# Remodelling a nanobody interface with citrate synthase

The target is a citrate synthase from the Bacteroidota/Chlorobiota group, possibly just one domain of it. The site combines an exposed strand, the loop leading into it and a neighbouring helix.

Target sequence: MASSVPSDTSVLFETDHGSVERTTQGRVRLRFGGTSWILASSDVPGLRDTTRSLASEVYHCERDCRWQLRVDGHPTVVLDSDEVLRLDALLDGAVTMLELDAILDGASISRPVVA

Starting nanobody: EVQLVESGGGLVQPGGSLRLSCAASGFTFSSYGMSWVRQAPGKGLEWIGRIDTSGSTDYNPSLESLVTISRDNSKNTLYLQMNSLRAEDTATYYCARVLDSYSPPYYIIMMDVWGQGTTVTVSS

A model of the two together, with the target as the first chain:
Amino acid sequence: MASSVPSDTSVLFETDHGSVERTTQGRVRLRFGGTSWILASSDVPGLRDTTRSLASEVYHCERDCRWQLRVDGHPTVVLDSDEVLRLDALLDGAVTMLELDAILDGASISRPVVA
Amino acid sequence: EVQLVESGGGLVQPGGSLRLSCAASGFTFSSYGMSWVRQAPGKGLEWIGRIDTSGSTDYNPSLESLVTISRDNSKNTLYLQMNSLRAEDTATYYCARVLDSYSPPYYIIMMDVWGQGTTVTVSS
């Protein structure tokens, strides 16, 4: 392990239908439905909030609705109702783990040094 | 009864062109954006593009050079022109009515009504 940048991959959250893993430098890899996106970890809460709004609309659509989702710089995806709900659950878990990591890092960084 | 019916699919040779049609009925066609989506055998749905009520189009970047979406509001008909077809373009092609769309940072198109699809086979 002398010549290349090592991988800092770690799983934040996963389900039977996808995963969110830390990569490097504040980024995550989101995998779901055969799709893989690299996102800034700071963008994950906004994506969760948007997906949660879609998830609430699933219950209002009495037909076989589909949602095309496009995030700049990524291939587009088309989701059915089940996939919207699964993505919402995955992102909610990932946000929870990101928030936990931030609390633990802040506590470590901000722990007072008493003289 | 809101309906969308695709037509124009069939067998075409590689390098060929094909124009698909989608006949709309049961709603005010000119008041809705419309979209095309395809599904290759054993694959998920792939969004092709959309056209809004003003005729402005927006395409999946991976397909933009191969396709053109147009509409004729006087005939309640949506069109998909495909050129330079390849075996990988073999799929069932669906038209869909756009119910809603959302702006940055995440562009979202909600499609609530779908046709039955028309099958395009690209084979020698």

Residues are numbered sequentially along each chain, not by an antibody scheme. All structures and binding outcomes here are computed predictions, and none comes from an assay.

The target strand runs from Arg66 to Arg70, preceded by a loop carrying Cys61, Arg63 and Asp64, with Leu47, Thr50 and Leu54 on the helix alongside. The binder's CDR3 pairs with that strand: Tyr107, Ile109 and Met111 make backbone hydrogen bonds to target Arg70, Gln68 and Arg66, respectively. Asp58 in CDR2 forms a salt bridge with target Arg70, and framework residues Leu45, Trp47 and Trp114 also meet the target.

## Y106H

In mutant Y106H, predicted binding to the target is enhanced. The CDR3 tyrosine lies against target Gly46, Leu47, Thr50 and Val71 and hydrogen-bonds to the backbone of Asp43 and Leu47. Histidine keeps the packing but bonds to Thr50 instead, while binder Trp47 loses touch with target Thr76. A smaller polar ring may be better matched to the nearby threonine. This becomes the best design so far, and His106 is carried forward.

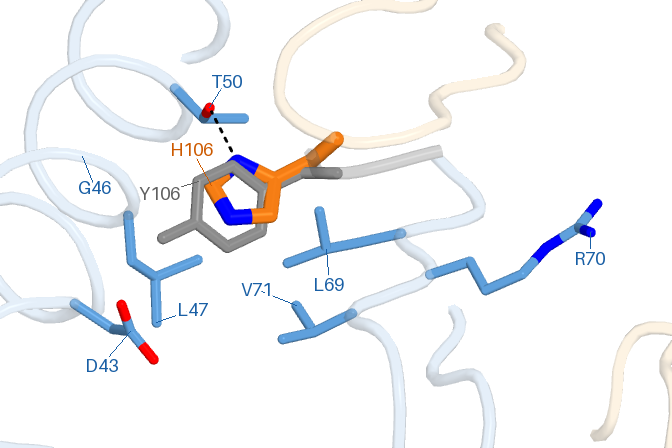
Y106H beside target Asp43, Leu47, Thr50 and Val71, with the old side chain gray, the new one orange and target residues blue. Each close-up shows one of several predicted models, with close polar atoms joined by dashes; the description keeps to bonds found in a majority of the models.

## I108M

The complex bearing I108M is predicted to be far looser than with the best design so far. Ile108 in CDR3 sits between the target's helix and strand, against Thr50, Leu54 and Leu69. Methionine trades Thr50 for Thr51. Further along, binder Met110 leaves target Cys61, and binder Trp114 loses its hydrogen bond to target Asp64. The longer, unbranched chain may disturb how the whole loop sits.

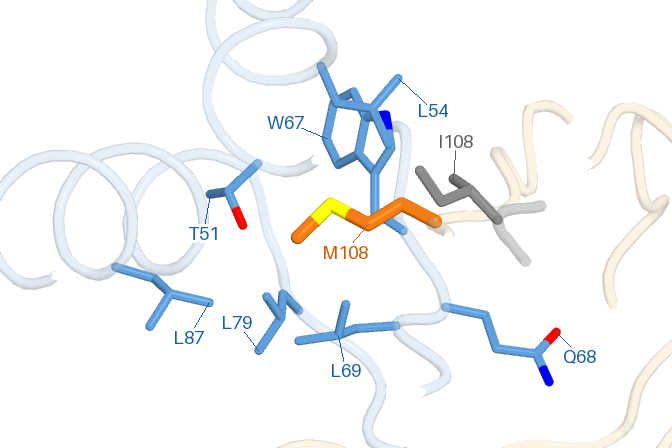
I108M among target Thr51, Leu54, Trp67 and Leu69.

## I109S and D112L

For the I109S/D112L mutant, the computed strength of binding shrinks sharply. Before these CDR3 replacements, Ile109 rests on target Gln68 and Asp112 forms a salt bridge with target Arg63. The mutant cannot be placed reliably, so its contacts are unknown. Serine offers less packing surface and leucine has no charge, and either loss could matter.

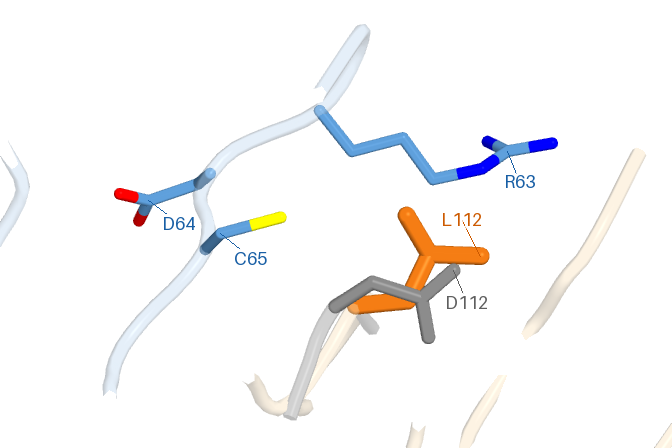
D112L laid onto the earlier design's pose, near target Arg63, Asp64 and Cys65.

## I108L

The I108L mutant is expected to bind much less strongly. Leucine touches the same target residues as isoleucine: Thr50, Leu54 and Leu69. Yet binder Met110 comes away from target Cys61 and Cys65, and binder Trp114 again loses its bond to target Asp64. Since the side chains are isomers, shape is the likely issue. Branching at the beta carbon, as in isoleucine, favors an extended backbone.

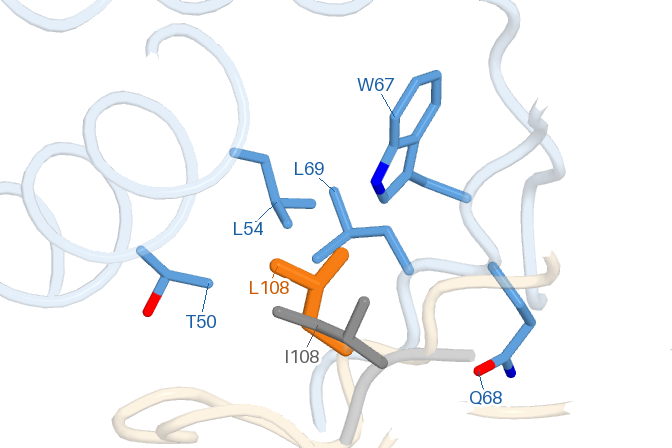
I108L against target Thr50, Leu54 and Leu69.

## D58E and M111E

Consider D58E with M111E: relative to the best design so far, modelled affinity is greatly lowered. Binder Asp58 pairs with target Arg70, and binder Met111 lies along target Arg66 and Gln68. One replacement lengthens an acid, and the other puts charge on a packing side chain. No dependable structure emerges, so the damage cannot be apportioned.

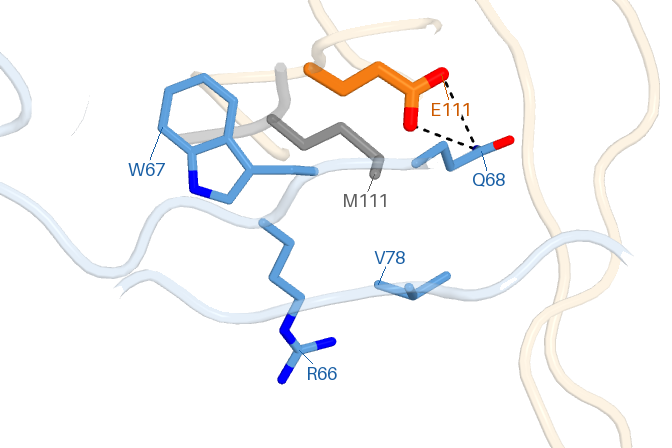
M111E near target Arg66, Gln68 and Val78.

## M111W

In mutant M111W, predicted binding is diminished. Tryptophan keeps methionine's backbone bond to target Arg66 and its packing against Arg66 and Gln68, and also reaches target Val78. The contacts do not explain the decline, although a rigid ring may fit less comfortably than a flexible chain.

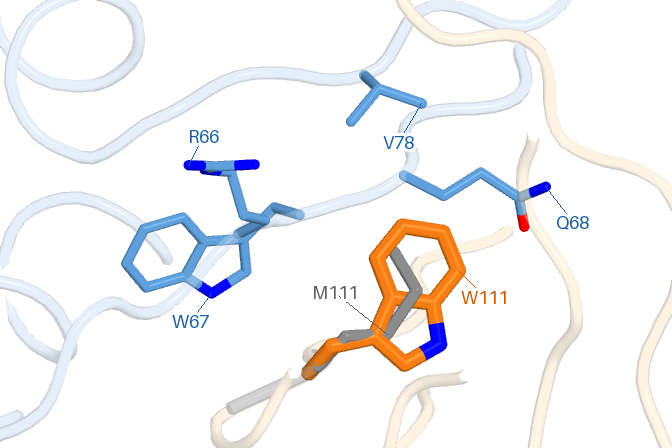
M111W beside target Arg66, Gln68 and Val78.

## D58G and R97G

With D58G and R97G, the modelled complex is far looser. Removing Arg97 from CDR3 should relieve repulsion from target Arg63, but removing binder Asp58 sacrifices the salt bridge to target Arg70. Glycines may also make the scaffold too flexible. The mutant's position is too uncertain to distinguish these effects.

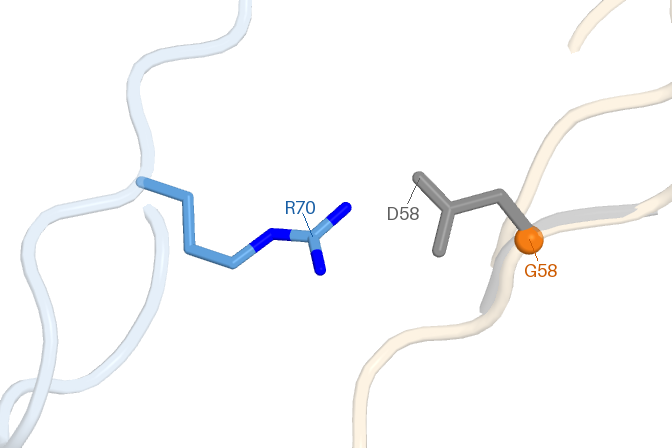
D58G laid onto the earlier design's pose, opposite target Arg70.

## R97Q and I108L

For R97Q with I108L, predicted binding strength falls steeply. Glutamine removes the positive charge near target Arg63, while leucine changes the shape presented to target Leu54 and Leu69. There is no trustworthy arrangement to inspect. I108L is already costly alone, so this says little about glutamine.

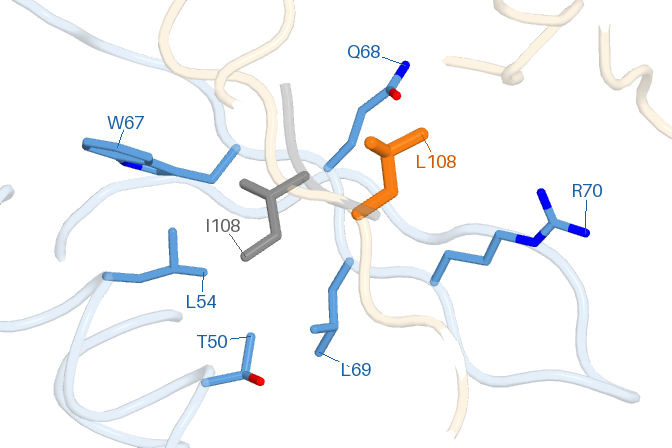
I108L with target Thr50, Leu54 and the strand from Trp67 to Arg70.

## I108Y and D112L

The I108Y/D112L mutant is predicted to bind far less strongly. A bulky ring replaces the isoleucine between the target's helix and strand, and the acid facing target Arg63 disappears. Crowding and lost charge pairing are both plausible, but no binding mode is well defined.

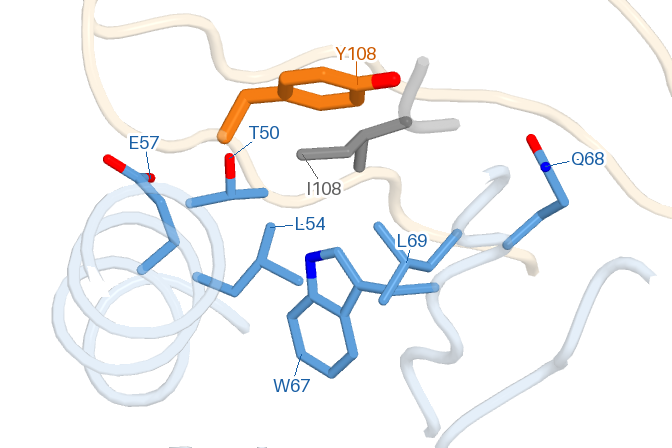
I108Y laid onto the earlier design's pose, among target Thr50, Leu54, Glu57 and Leu69.

## I108V and I109E

Consider I108V with I109E: computed affinity is raised over the best design so far. Valine keeps contact with target Leu54 but gives up Thr50 and Leu69. Glutamate preserves the backbone pairing with target Gln68 and exchanges isoleucine's packing for a further hydrogen bond to that residue. Binder Trp47 also regains target Thr76.

Valine retains beta branching, and a carboxylate is a natural partner for a glutamine amide. Either could help, and neither is tested alone. Both join His106 in the new best design so far.

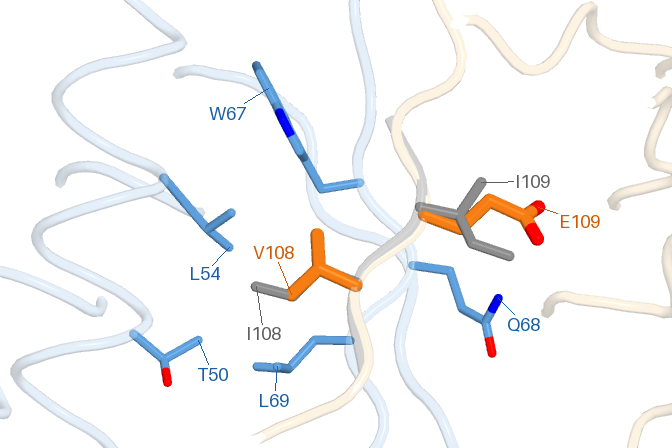
I108V and I109E with target Thr50, Leu54, Gln68 and Leu69.

## D100F

In mutant D100F, modelled binding is diminished. Asp100 in CDR3 has no lasting contact with the target, whereas phenylalanine reaches Glu57 on the target helix. That added contact does not account for the loss. Perhaps a hydrophobic ring is poorly suited to this polar setting.

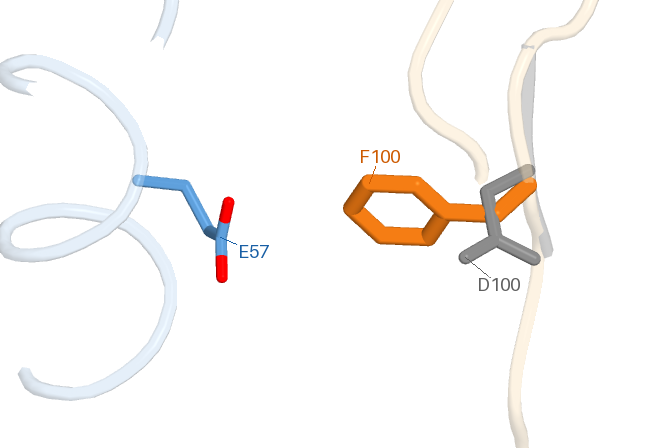
D100F next to target Glu57.

## H106Q and Y107W

The complex bearing H106Q and Y107W is expected to be much looser. Glutamine keeps histidine's contacts, including the hydrogen bond to target Thr50, and adds target Leu69. Tryptophan holds on to target Arg70 but lacks tyrosine's contact with Gln68, and binder Leu45 parts from target Arg66. These shifts seem modest for so large a drop, and neither replacement can be singled out.

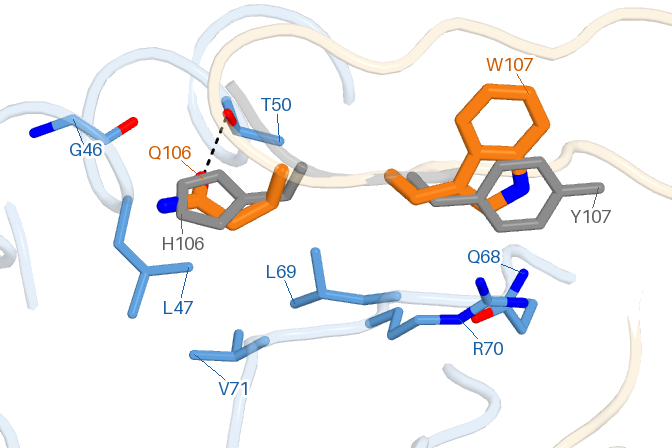
H106Q and Y107W near target Leu47, Thr50, Gln68 and Arg70.

## H106Y and E109D

For H106Y with E109D, predicted binding strength shrinks. The restored tyrosine bonds to the backbone of target Asp43 instead of Thr50. Aspartate keeps glutamate's bonds to target Gln68, while binder Trp47 loses contact with target Arg70. This agrees with the earlier preference for histidine, though the shorter acid may contribute.

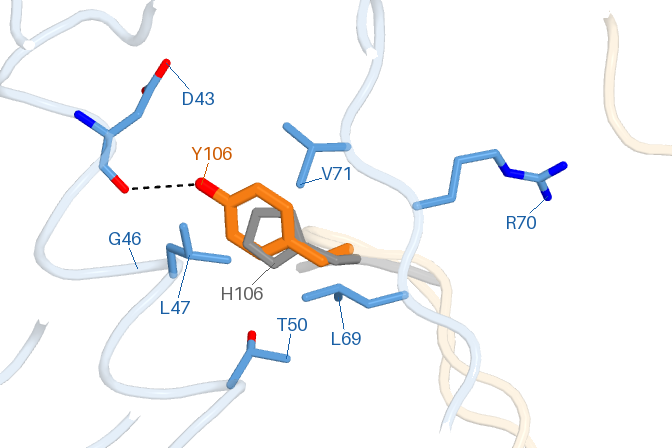
H106Y beside target Asp43, Gly46, Leu47 and Thr50.

## P104S

The P104S mutant is predicted to bind about as strongly as the best design so far. Pro104 in CDR3 makes no persistent target contact, and serine only grazes target Thr50. The position appears peripheral, and proline stays.

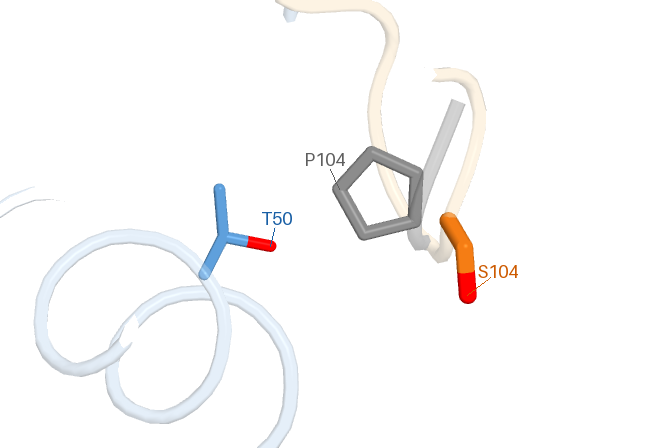
P104S near target Thr50.

## D112W

Consider D112W: expected affinity is drastically lowered. Binder Asp112 both rests against target Arg63 and pairs with its charge, and with tryptophan the nanobody has no reliable placement. As a lone replacement, this shows that the position matters, presumably through lost charge, added bulk or both.

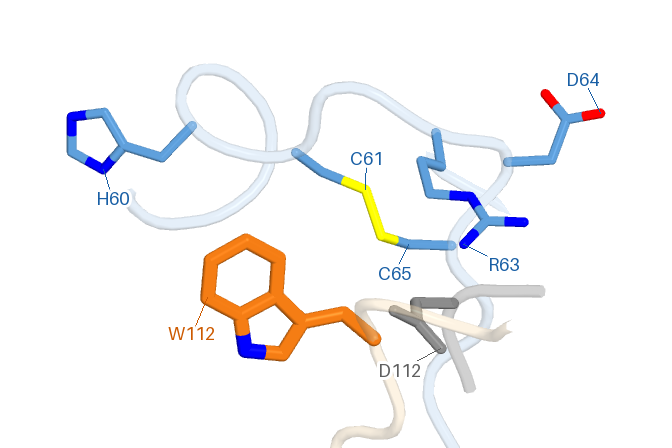
D112W by the target loop, including Cys61, Arg63 and Asp64.

## P104L and M110G

In mutant P104L/M110G, computed binding is severely diminished. Binder Met110 nestles against target Cys61, Cys65 and Trp67, whereas glycine merely brushes Arg66 and Trp67. The new Leu104 reaches target Glu57 and binder Leu99 meets target Trp67, but binder His106 loses its packing with target Leu47 and its bond to Thr50. Vacating a hydrophobic patch is a likely cause, though losing proline could also reshape the loop.

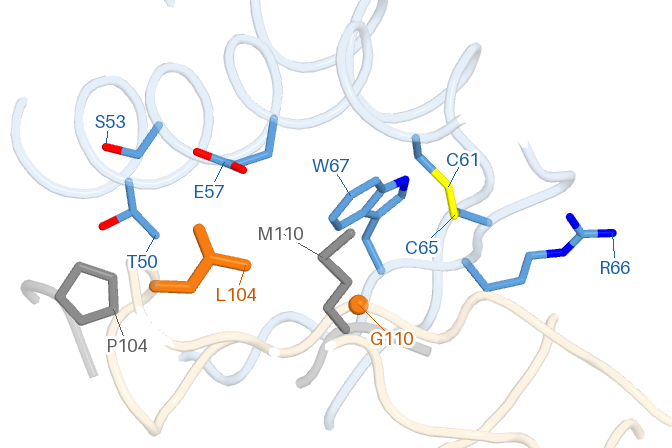
M110G and P104L with target Glu57, Cys61, Cys65 and Trp67.

## D58S and M111Q

With D58S and M111Q, the predicted complex is far looser. Serine loses the salt bridge to target Arg70 and finds no stable substitute. Glutamine keeps the backbone bond to target Arg66 but not methionine's packing against Gln68, and binder Trp114 loses its bond to target Asp64. Backbone pairing apparently needs side-chain support, although the two effects cannot be separated.

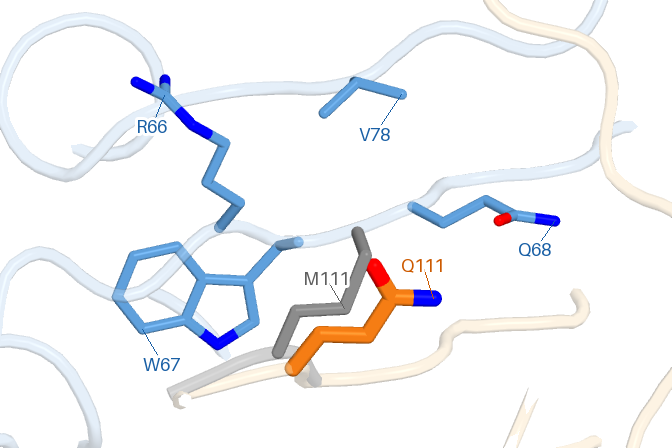
M111Q alongside target Arg66, Gln68 and Val78.

## M111F and D112K

For M111F with D112K, modelled binding strength drops heavily. Phenylalanine retains methionine's contacts and adds packing against target Arg66 and Val78. Lysine loses the salt bridge to target Arg63 and only skims Asp64, Cys65 and Arg66. Binder Arg97 and Val113 also separate from target Arg63. The charge reversal is a natural suspect, but an aromatic ring at binder position 111 is unfavorable in M111W too.

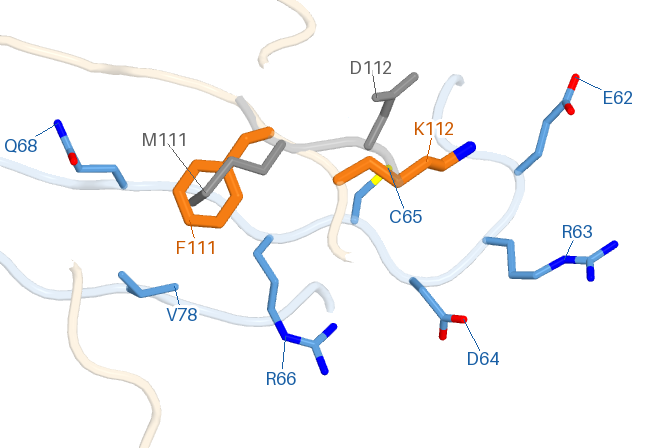
M111F and D112K near target Arg63, Asp64, Arg66, Gln68 and Val78.

## Y106H, I108V and I109E together

The best design overall carries Y106H, I108V and I109E. It is predicted to bind far better than the starting nanobody, and its interface is modelled with confidence.

Final nanobody: EVQLVESGGGLVQPGGSLRLSCAASGFTFSSYGMSWVRQAPGKGLEWIGRIDTSGSTDYNPSLESLVTISRDNSKNTLYLQMNSLRAEDTATYYCARVLDSYSPPHYVEMMDVWGQGTTVTVSS

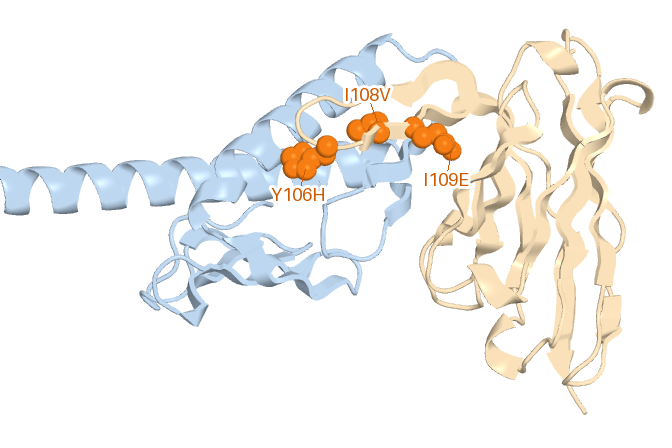
The whole final complex, with the target pale blue, the binder pale orange and side chains that differ from the start as orange spheres.

The predictions favor a CDR3 whose backbone pairs with the target strand through positions 107, 109 and 111. Toward the target helix, they prefer histidine over tyrosine at binder position 106, and a compact, beta-branched residue at 108. Valine there does well in combination with Glu109, which hydrogen-bonds to target Gln68. They also favor keeping binder Asp112 opposite target Arg63, and flexible Met111 over target Gln68. Binder Asp58 and Tyr107 against target Arg70, and Met110 against the target's cysteines and Trp67, look worth keeping too, though that evidence comes only from paired replacements.

Binder position 104 tolerates serine. The predictions argue against leucine or methionine at 108, tryptophan at 111, phenylalanine at 100 and giving up the acid at 112. On this surface, they tend to favor side chains that fit closely and preserve charge pairing over larger ones that simply touch more of the target.